# Editing a minibinder against DNA polymerase subunit beta

Target, DNA polymerase subunit beta from the TACK group: MEGVLAILLFGSTARDQPLARDIDICIVAPRIGDKASLLLKALSKVRRPGYDIWLFEELPLYMKVEVIRNHRVLHCRRLEELYDYFANIMALWRDQEVRIRRYSRLLKS

Starting binder, 79 residues: SPAELAAFEEIVKGFPGRERRQLMKALRLMVRKVASEGDPKIIARKARIIDEFLEKVRKGGLNYDQLLEELSKLLRAVN

Predicted structure:
Amino acid sequence: MEGVLAILLFGSTARDQPLARDIDICIVAPRIGDKASLLLKALSKVRRPGYDIWLFEELPLYMKVEVIRNHRVLHCRRLEELYDYFANIMALWRDQEVRIRRYSRLLKS
Amino acid sequence: SPAELAAFEEIVKGFPGRERRQLMKALRLMVRKVASEGDPKIIARKARIIDEFLEKVRKGGLNYDQLLEELSKLLRAVN
């Protein structure tokens, strides 16, 4: 699929292995604007039961962080581009985490 | 169009959770795509196409693969 940066495996095999019946596939495609077309193409190609297709850019931030922390690269066009992209997401997460901690300290005092 | 999403959710309610999520993701993205059009006349025309799709699939009996095919037809019609 043209324009896809990476295809990742994540989820149950790393966290919940005894019942890993669903295979979670995450498509990383920051340069593709038409997410509906991307999703439908992926769903049409992966018709096997037990597969779950996710679009990385559509995930909430906490889910993006989970994917970054626990994934295997199945395919990647440019690995440097992928990890630069991940680094930007992790920087955003760290900033949000700092704000949460400061707020928690204010409530305790 | 939250009404369109709610109607589709009722249509796919009986599907396994994974399949329901995938079908809802697809329609949600298409509704968002139509809503991002600048011309109100184009938005209205494409919204009617979505409504016609919903009436067609509401008659029932479609399995997951058949619904995916109908969603693909809808995407081509609203592009």
């Amino acid at each position: 699929m043209e324009g896809v940066l990476a295809i990742l495996l994540f989820g149950s095999t790393a966290r919940d292995q005894p019942l890993a019946r669903d295979i979670d596939i995450c498509i990383v495609a920051p340069r593709i604007g038409d997410k509906a077309s991307l999703l439908l193409k992926a769903l049409s190609k992966v018709r096997r039961p037990g597969y779950d297709i996710w679009l990385f850019e559509e995930l909430p931030l906490y889910m993006k962080v989970e994917v970054i922390r626990n994934h295997r690269v199945l395919h990647c066009r440019r690995l440097e581009e992928l990890y630069d992209y991940f680094a930007n997401i992790m920087a955003l997460w760290r900033d949000q985490e700092v704000r949460i901690r400061r707020y928690s300290r204010l409530l305790k005092s | 169009s939250p009404a369109e999403l709610a109607a589709f959710e009722e249509i796919v309610k009986g599907f396994p959770g994974r399949e329901r999520r995938q079908l809802m993701k697809a329609l949600r993205l298409m509704v968002r795509k139509v809503a991002s059009e600048g011309d109100p006349k184009i938005i209205a025309r494409k919204a009617r196409i979505i409504d016609e799709f919903l009436e067609k699939v509401r008659k029932g009996g479609l399995n997951y693969d058949q619904l995916l095919e109908e969603l693909s037809k809808l995407l081509r019609a609203v592009n």

The site combines a largely nonpolar helical face of the target (A36, L39, L40, L43) with a strand running from Y51 to L55, and includes the acidic D34, D52 and E58. Binder helix 2 meets both the face and the strand, while helix 4 rests on the face.

Every structure and binding outcome here is computed, not measured. Each variant is made from the working design, the best so far, and compared with it.

## E to F at position 4

What does an aromatic ring do in place of this helix 1 glutamate?

Result: Predicted binding is improved, and F4 joins the working design. Neither residue keeps a steady contact with the target, so the interface does not explain the gain.

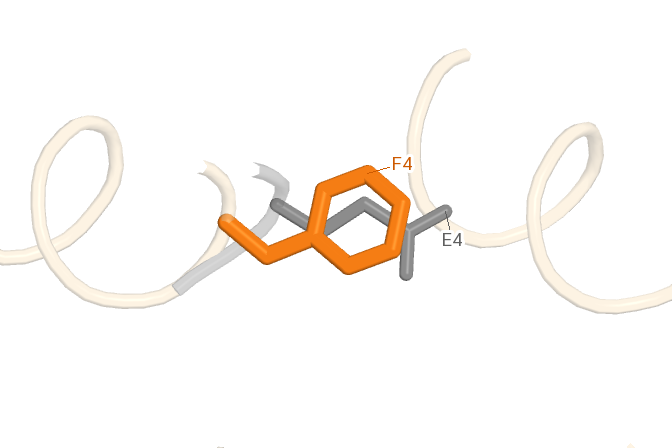
E to F at position 4, old side chain gray and new orange, with no target residue (otherwise blue) near enough to draw. Each close-up shows one of several predicted models, with close polar atoms joined by dashes; only those that persist from model to model count as bonds in the text.

## L to V at position 29

How does a shorter side chain fare here in helix 2?

Result: Predicted binding is greatly reduced. Leucine nestles among target K35, A36, L39 and E58, whereas the valine variant has no reliably modelled position on the target. Valine, branched close to the backbone, probably cannot fill the same space.

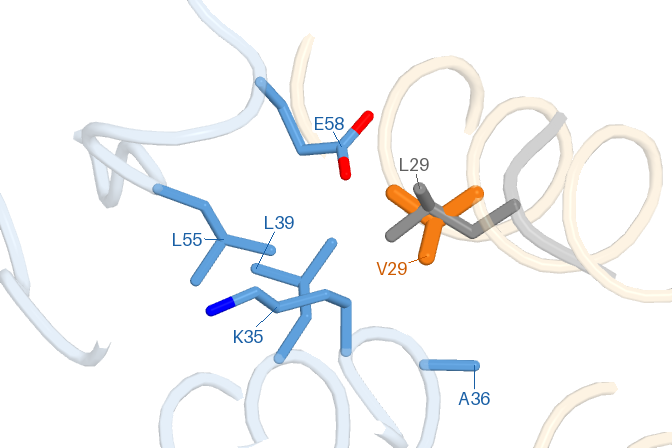
L to V at position 29, with target K35, A36, L39 and E58.

## Y to F at position 64

What follows from removing this hydroxyl in helix 4?

Result: The edit is predicted to be harmless, but brings no gain and is not kept. Tyrosine only grazes target L43 and phenylalanine makes no lasting contact, suggesting there is little to lose.

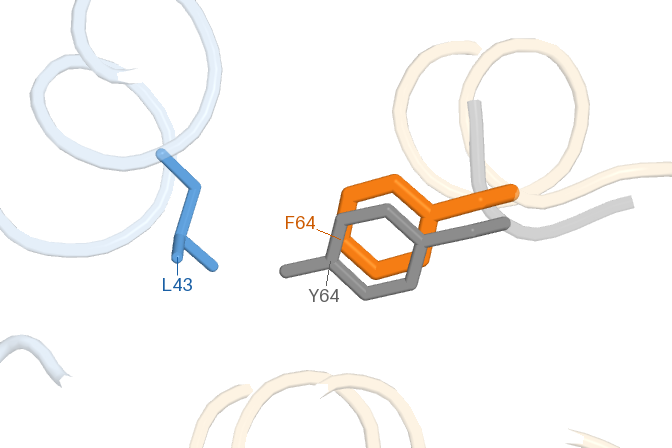
Y to F at position 64, with target L43.

## M to R at position 30

What does a positive charge do at this point in helix 2?

Result: It is computed to be highly unfavorable. Methionine lightly touches target A36 and L40; with arginine, the binder cannot be placed with confidence. A charge may be costly beside these nonpolar residues.

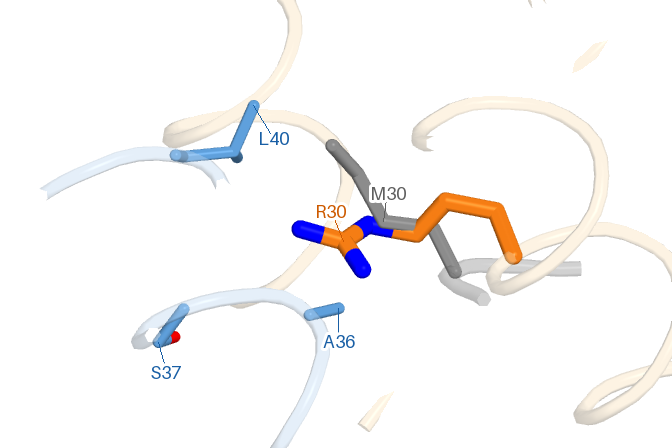
M to R at position 30, with target A36, S37 and L40.

## Q to F at position 22

How does a ring compare with this helix 2 amide?

Result: The edit is predicted to impair binding severely. Glutamine lies against target L43, D52 and I53 and hydrogen-bonds to D52. Phenylalanine yields no dependable bound arrangement, perhaps because its ring adds bulk and cannot replace that bond.

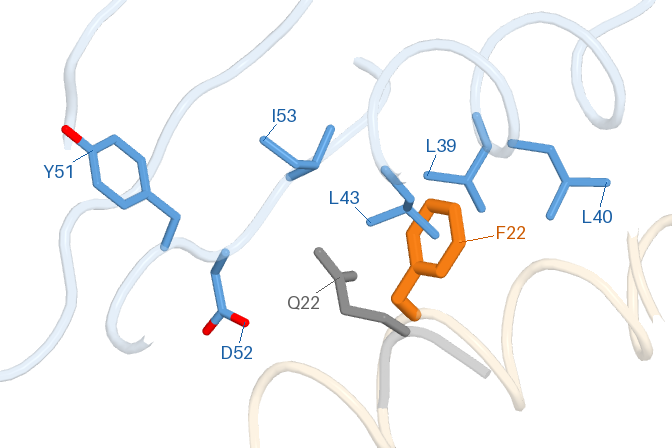
Q to F at position 22, overlaid on the earlier design's pose, with target L43, D52 and I53.

## S to W at position 72

What happens when this small helix 4 residue becomes a large one?

Result: Predicted binding is essentially unchanged, so serine stays. It only brushes target L40, while tryptophan presses against L40 and K41. Binder M30 also gains packing on target L40 as binder A26 loses it, so the changes may offset one another.

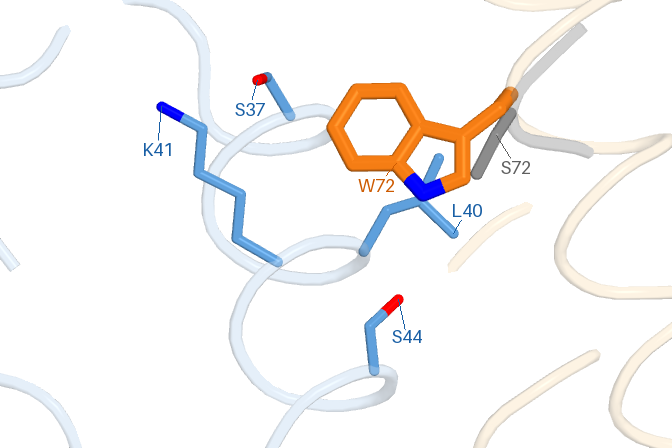
S to W at position 72, with target L40 and K41.

## L to I at position 75

Does moving a side-chain branch matter here in helix 4?

Result: The edit is predicted to be harmful. Both isomers rest on target A36, S37 and L40, and binder N79 even gains a hydrogen bond to target D34. The contacts leave the loss unexplained, though isoleucine generally suits helices less well.

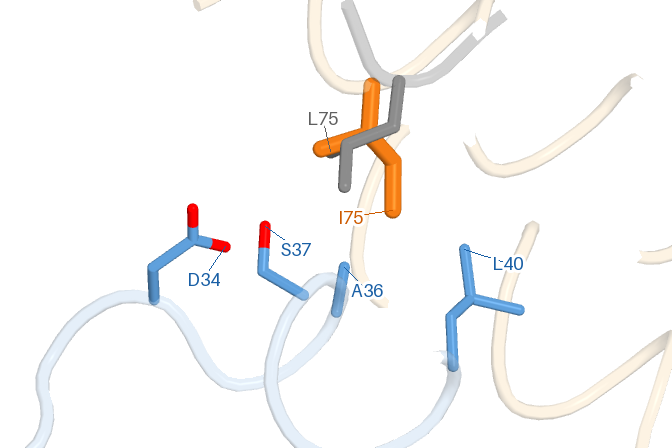
L to I at position 75, with target A36, S37 and L40.

## R to S at position 18

What is the effect of a small, neutral residue at this helix 2 position?

Result: Predicted binding stays about the same, and arginine remains. Its packing along target G50, Y51 and D52 gives way to glancing contacts from serine. Binder Q22 gains a hydrogen bond to the target Y51 backbone, which may compensate, although binder A26 loses its packing on target L40.

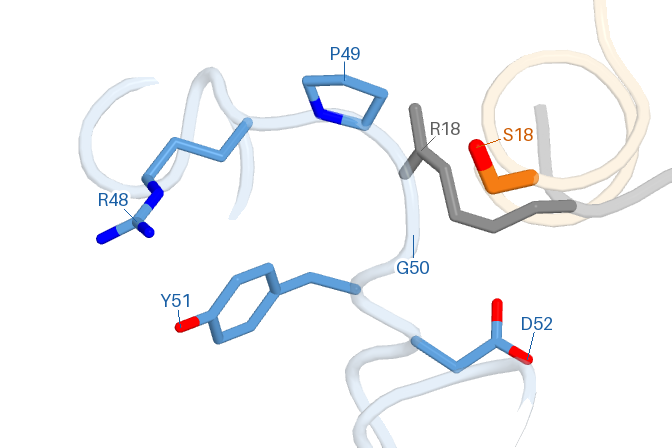
R to S at position 18, with target P49, G50, Y51 and D52.

## R to Q at position 18

How does a longer neutral residue fare in the same place?

Result: This edit is also predicted to be harmless, and is not adopted. Glutamine trades arginine's broader contact for packing on target Y51 and a hydrogen bond to its backbone. Together, the two variants suggest that the charge here is dispensable.

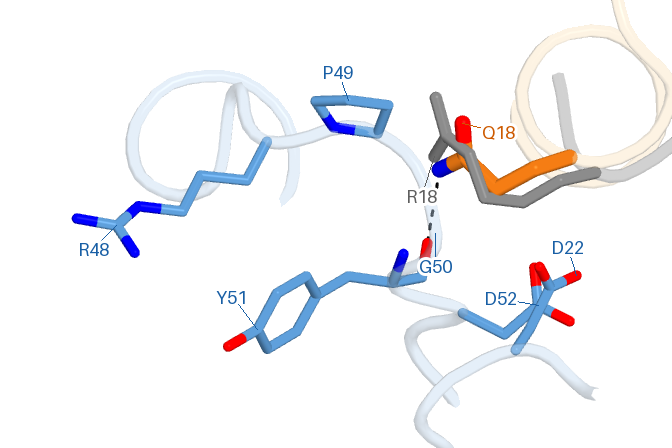
R to Q at position 18, with target G50, Y51 and D52.

## K to I at position 25

What does a branched, nonpolar residue do in place of this helix 2 lysine?

Result: Predicted binding is about unchanged, and lysine is retained. Lysine hydrogen-bonds to the target I53 backbone and leans on W54; isoleucine instead meets target L39. Binder R21 picks up target W54, but binder Q22, A26 and L29 each lose some packing, making for an apparently even trade.

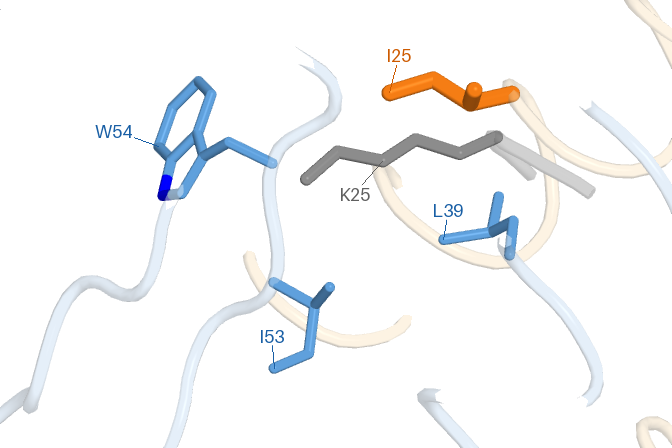
K to I at position 25, with target L39, I53 and W54.

## L to V at position 68

What comes of shortening this leucine in helix 4?

Result: The edit is computed to be neutral and is not carried forward. Leucine sits against target L43, whereas valine only skims L40, L43 and S44. Close packing here seems optional.

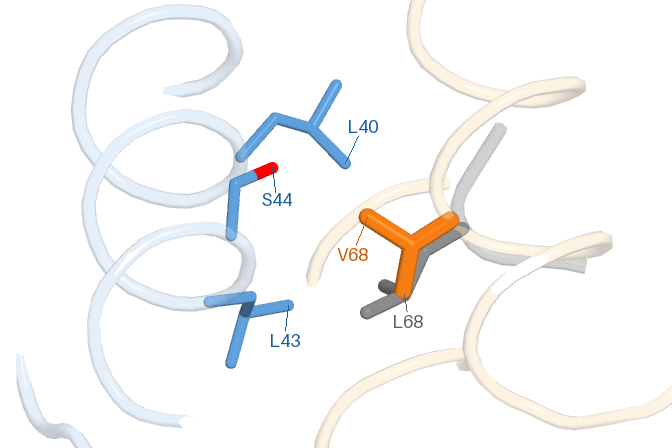
L to V at position 68, with target L40, L43 and S44.

## L to W at position 29

How does a larger side chain fare at this helix 2 position?

Result: It is predicted to be very harmful. Leucine's fit among target K35, A36, L39 and E58 gives way to a complex that cannot be modelled confidently. Taken with valine, this suggests a space closely matched to leucine's size and shape.

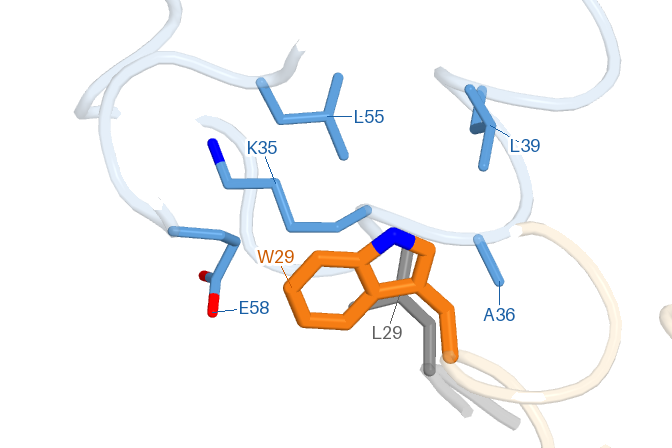
L to W at position 29, with target K35, A36, L39 and E58.

## N to Y at position 79

What does an aromatic residue do in the binder's terminal loop?

Result: Predicted binding is reduced. Both residues make only faint contact with target D34, but binder K33 loses its salt bridge to that aspartate. This loss may outweigh new packing between binder M30 and target L40.

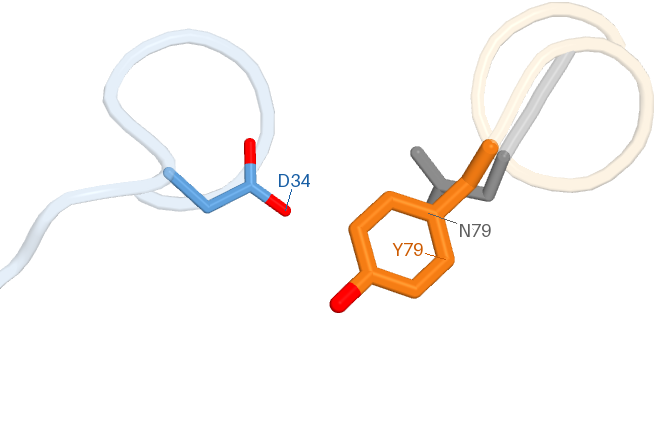
N to Y at position 79, with target D34.

## L to K at position 68

What happens when this helix 4 position carries a charge?

Result: The edit is predicted to impair binding. Leucine's packing on target L43 is replaced by a hydrogen bond to that residue's backbone. Since valine is tolerated, the likelier problem is charge beside a nonpolar surface, rather than looser packing.

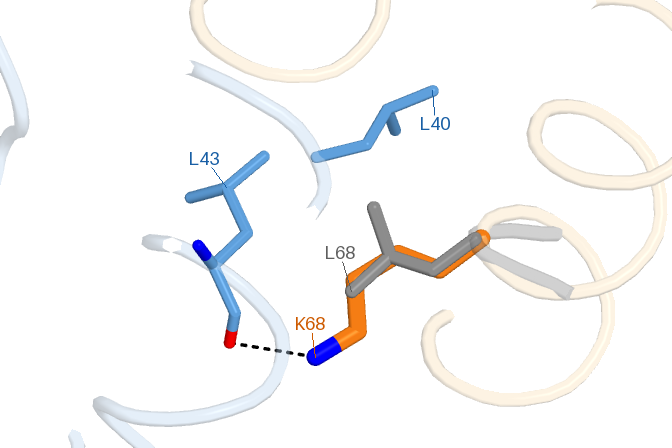
L to K at position 68, with target L40 and L43.

## M to I at position 30

How does a stiffer nonpolar side chain compare here in helix 2?

Result: The edit is computed to be favorable, and I30 enters the working design. Both residues just graze target A36 and L40, so the contacts offer no explanation. Unlike arginine, isoleucine keeps the spot nonpolar, and it may lose less freedom on binding than methionine.

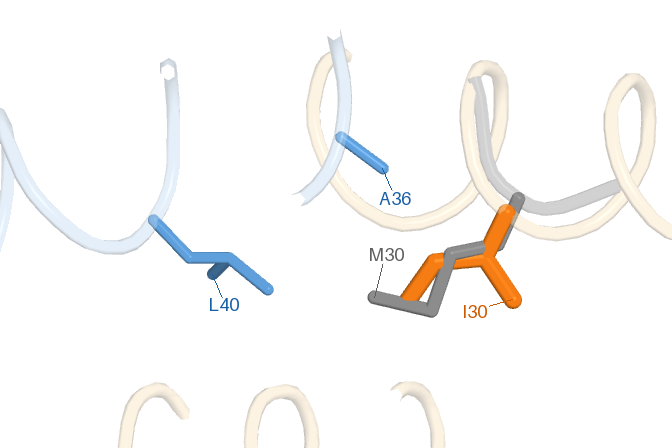
M to I at position 30, with target A36 and L40.

## A to I at position 26

What follows from enlarging this alanine in helix 2?

Result: Predicted binding is sharply reduced. Alanine rests on target L40, and isoleucine also reaches L39 and L43. Although binder K25 gains contact with target L39, binder L29, L68 and L71 lose their packing on target L39, L43 and L40, respectively. The added bulk seems to displace its neighbors.

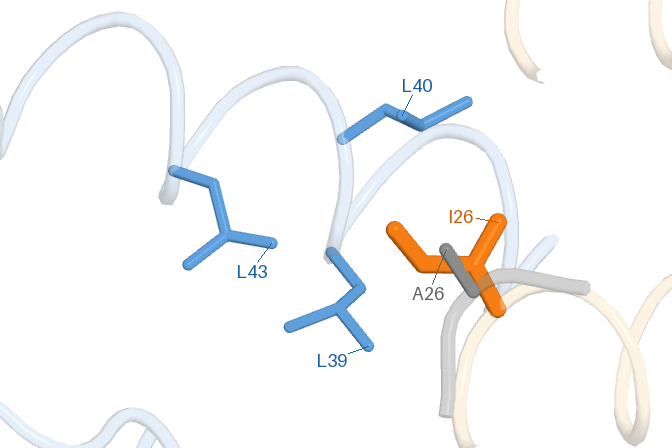
A to I at position 26, with target L39, L40 and L43.

## K to M at position 25

What does an unbranched, nonpolar residue do at this helix 2 position?

Result: It is predicted to improve binding, and the working design takes on M25. Lysine's salt bridge to target D52, backbone bond to I53 and contact with W54 give way to packing on target L39 and E58.

Binder R21 and Q22 now both hydrogen-bond to the target I53 backbone; R21 also lies against target W54, while Q22 gives up its bond to target D52. Isoleucine, tried before the edit at position 30, also reaches target L39 but brings no gain. Methionine's longer reach and its neighbors' new bonds may make the difference.

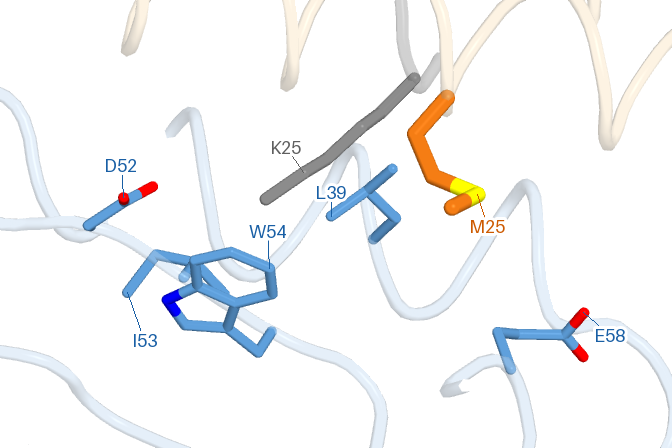
K to M at position 25, with target L39, D52, I53, W54 and E58.

## A to F at position 26

How does an aromatic ring fare in place of this helix 2 alanine?

Result: It is computed to be unfavorable. Phenylalanine meets target L39 and L43 instead of L40, and the binder shifts. Binder R18 leaves target Y51 and D52 for D24, W54 and M63, and binder R21 loses its salt bridge to target D52. As with isoleucine, there appears to be too little room.

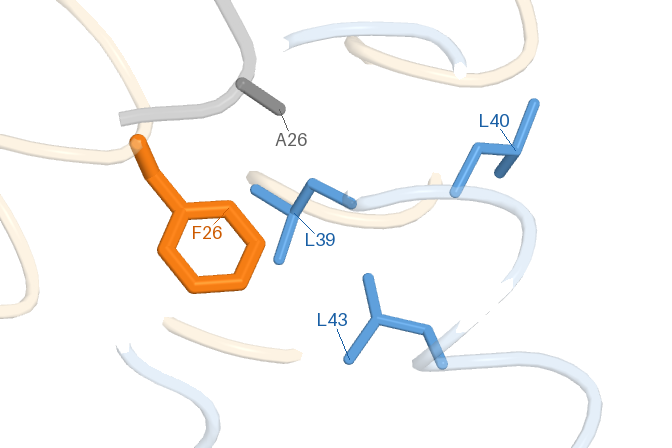
A to F at position 26, with target L39, L40 and L43.

## The final design and what the target wants

The best design combines E to F at position 4, M to I at position 30 and K to M at position 25. Its predicted binding is greatly improved over the start, and its interface is modelled with confidence.

Final sequence: SPAFLAAFEEIVKGFPGRERRQLMMALRLIVRKVASEGDPKIIARKARIIDEFLEKVRKGGLNYDQLLEELSKLLRAVN

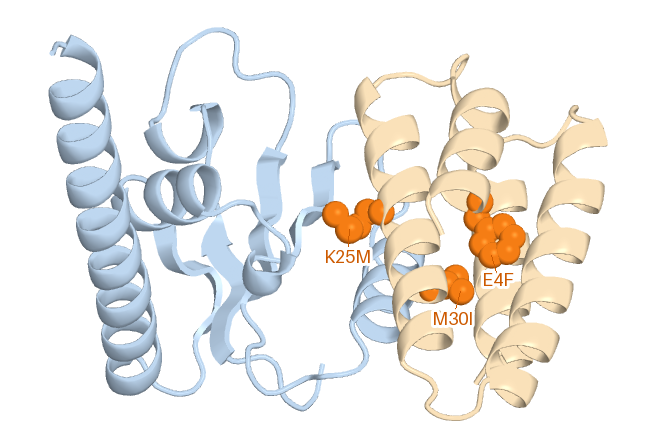
The final complex, target pale blue and binder pale orange, with side chains that differ from the start as orange spheres.

Against the target's helical face, the predictions favor closely fitted nonpolar binder residues: methionine at 25, a small alanine at 26, leucine at 29 and 75, and isoleucine at 30. Position 68 accepts leucine or valine, and binder L71, never edited, adds packing on target L40. Binder F4 is favored for reasons the contacts do not show.

Along the target strand, the predictions favor hydrogen bonding from binder Q22, while position 18 tolerates neutral polar residues. Modelled salt bridges join binder R21, R32, K33 and D65 to target D52, E58, D34 and R47, respectively, though no variant tests these positions directly.

The predictions weigh against extra bulk at 26, resizing leucine 29, isoleucine at 75, aromatic rings at 22 or 79, and positive charge at 30 or 68.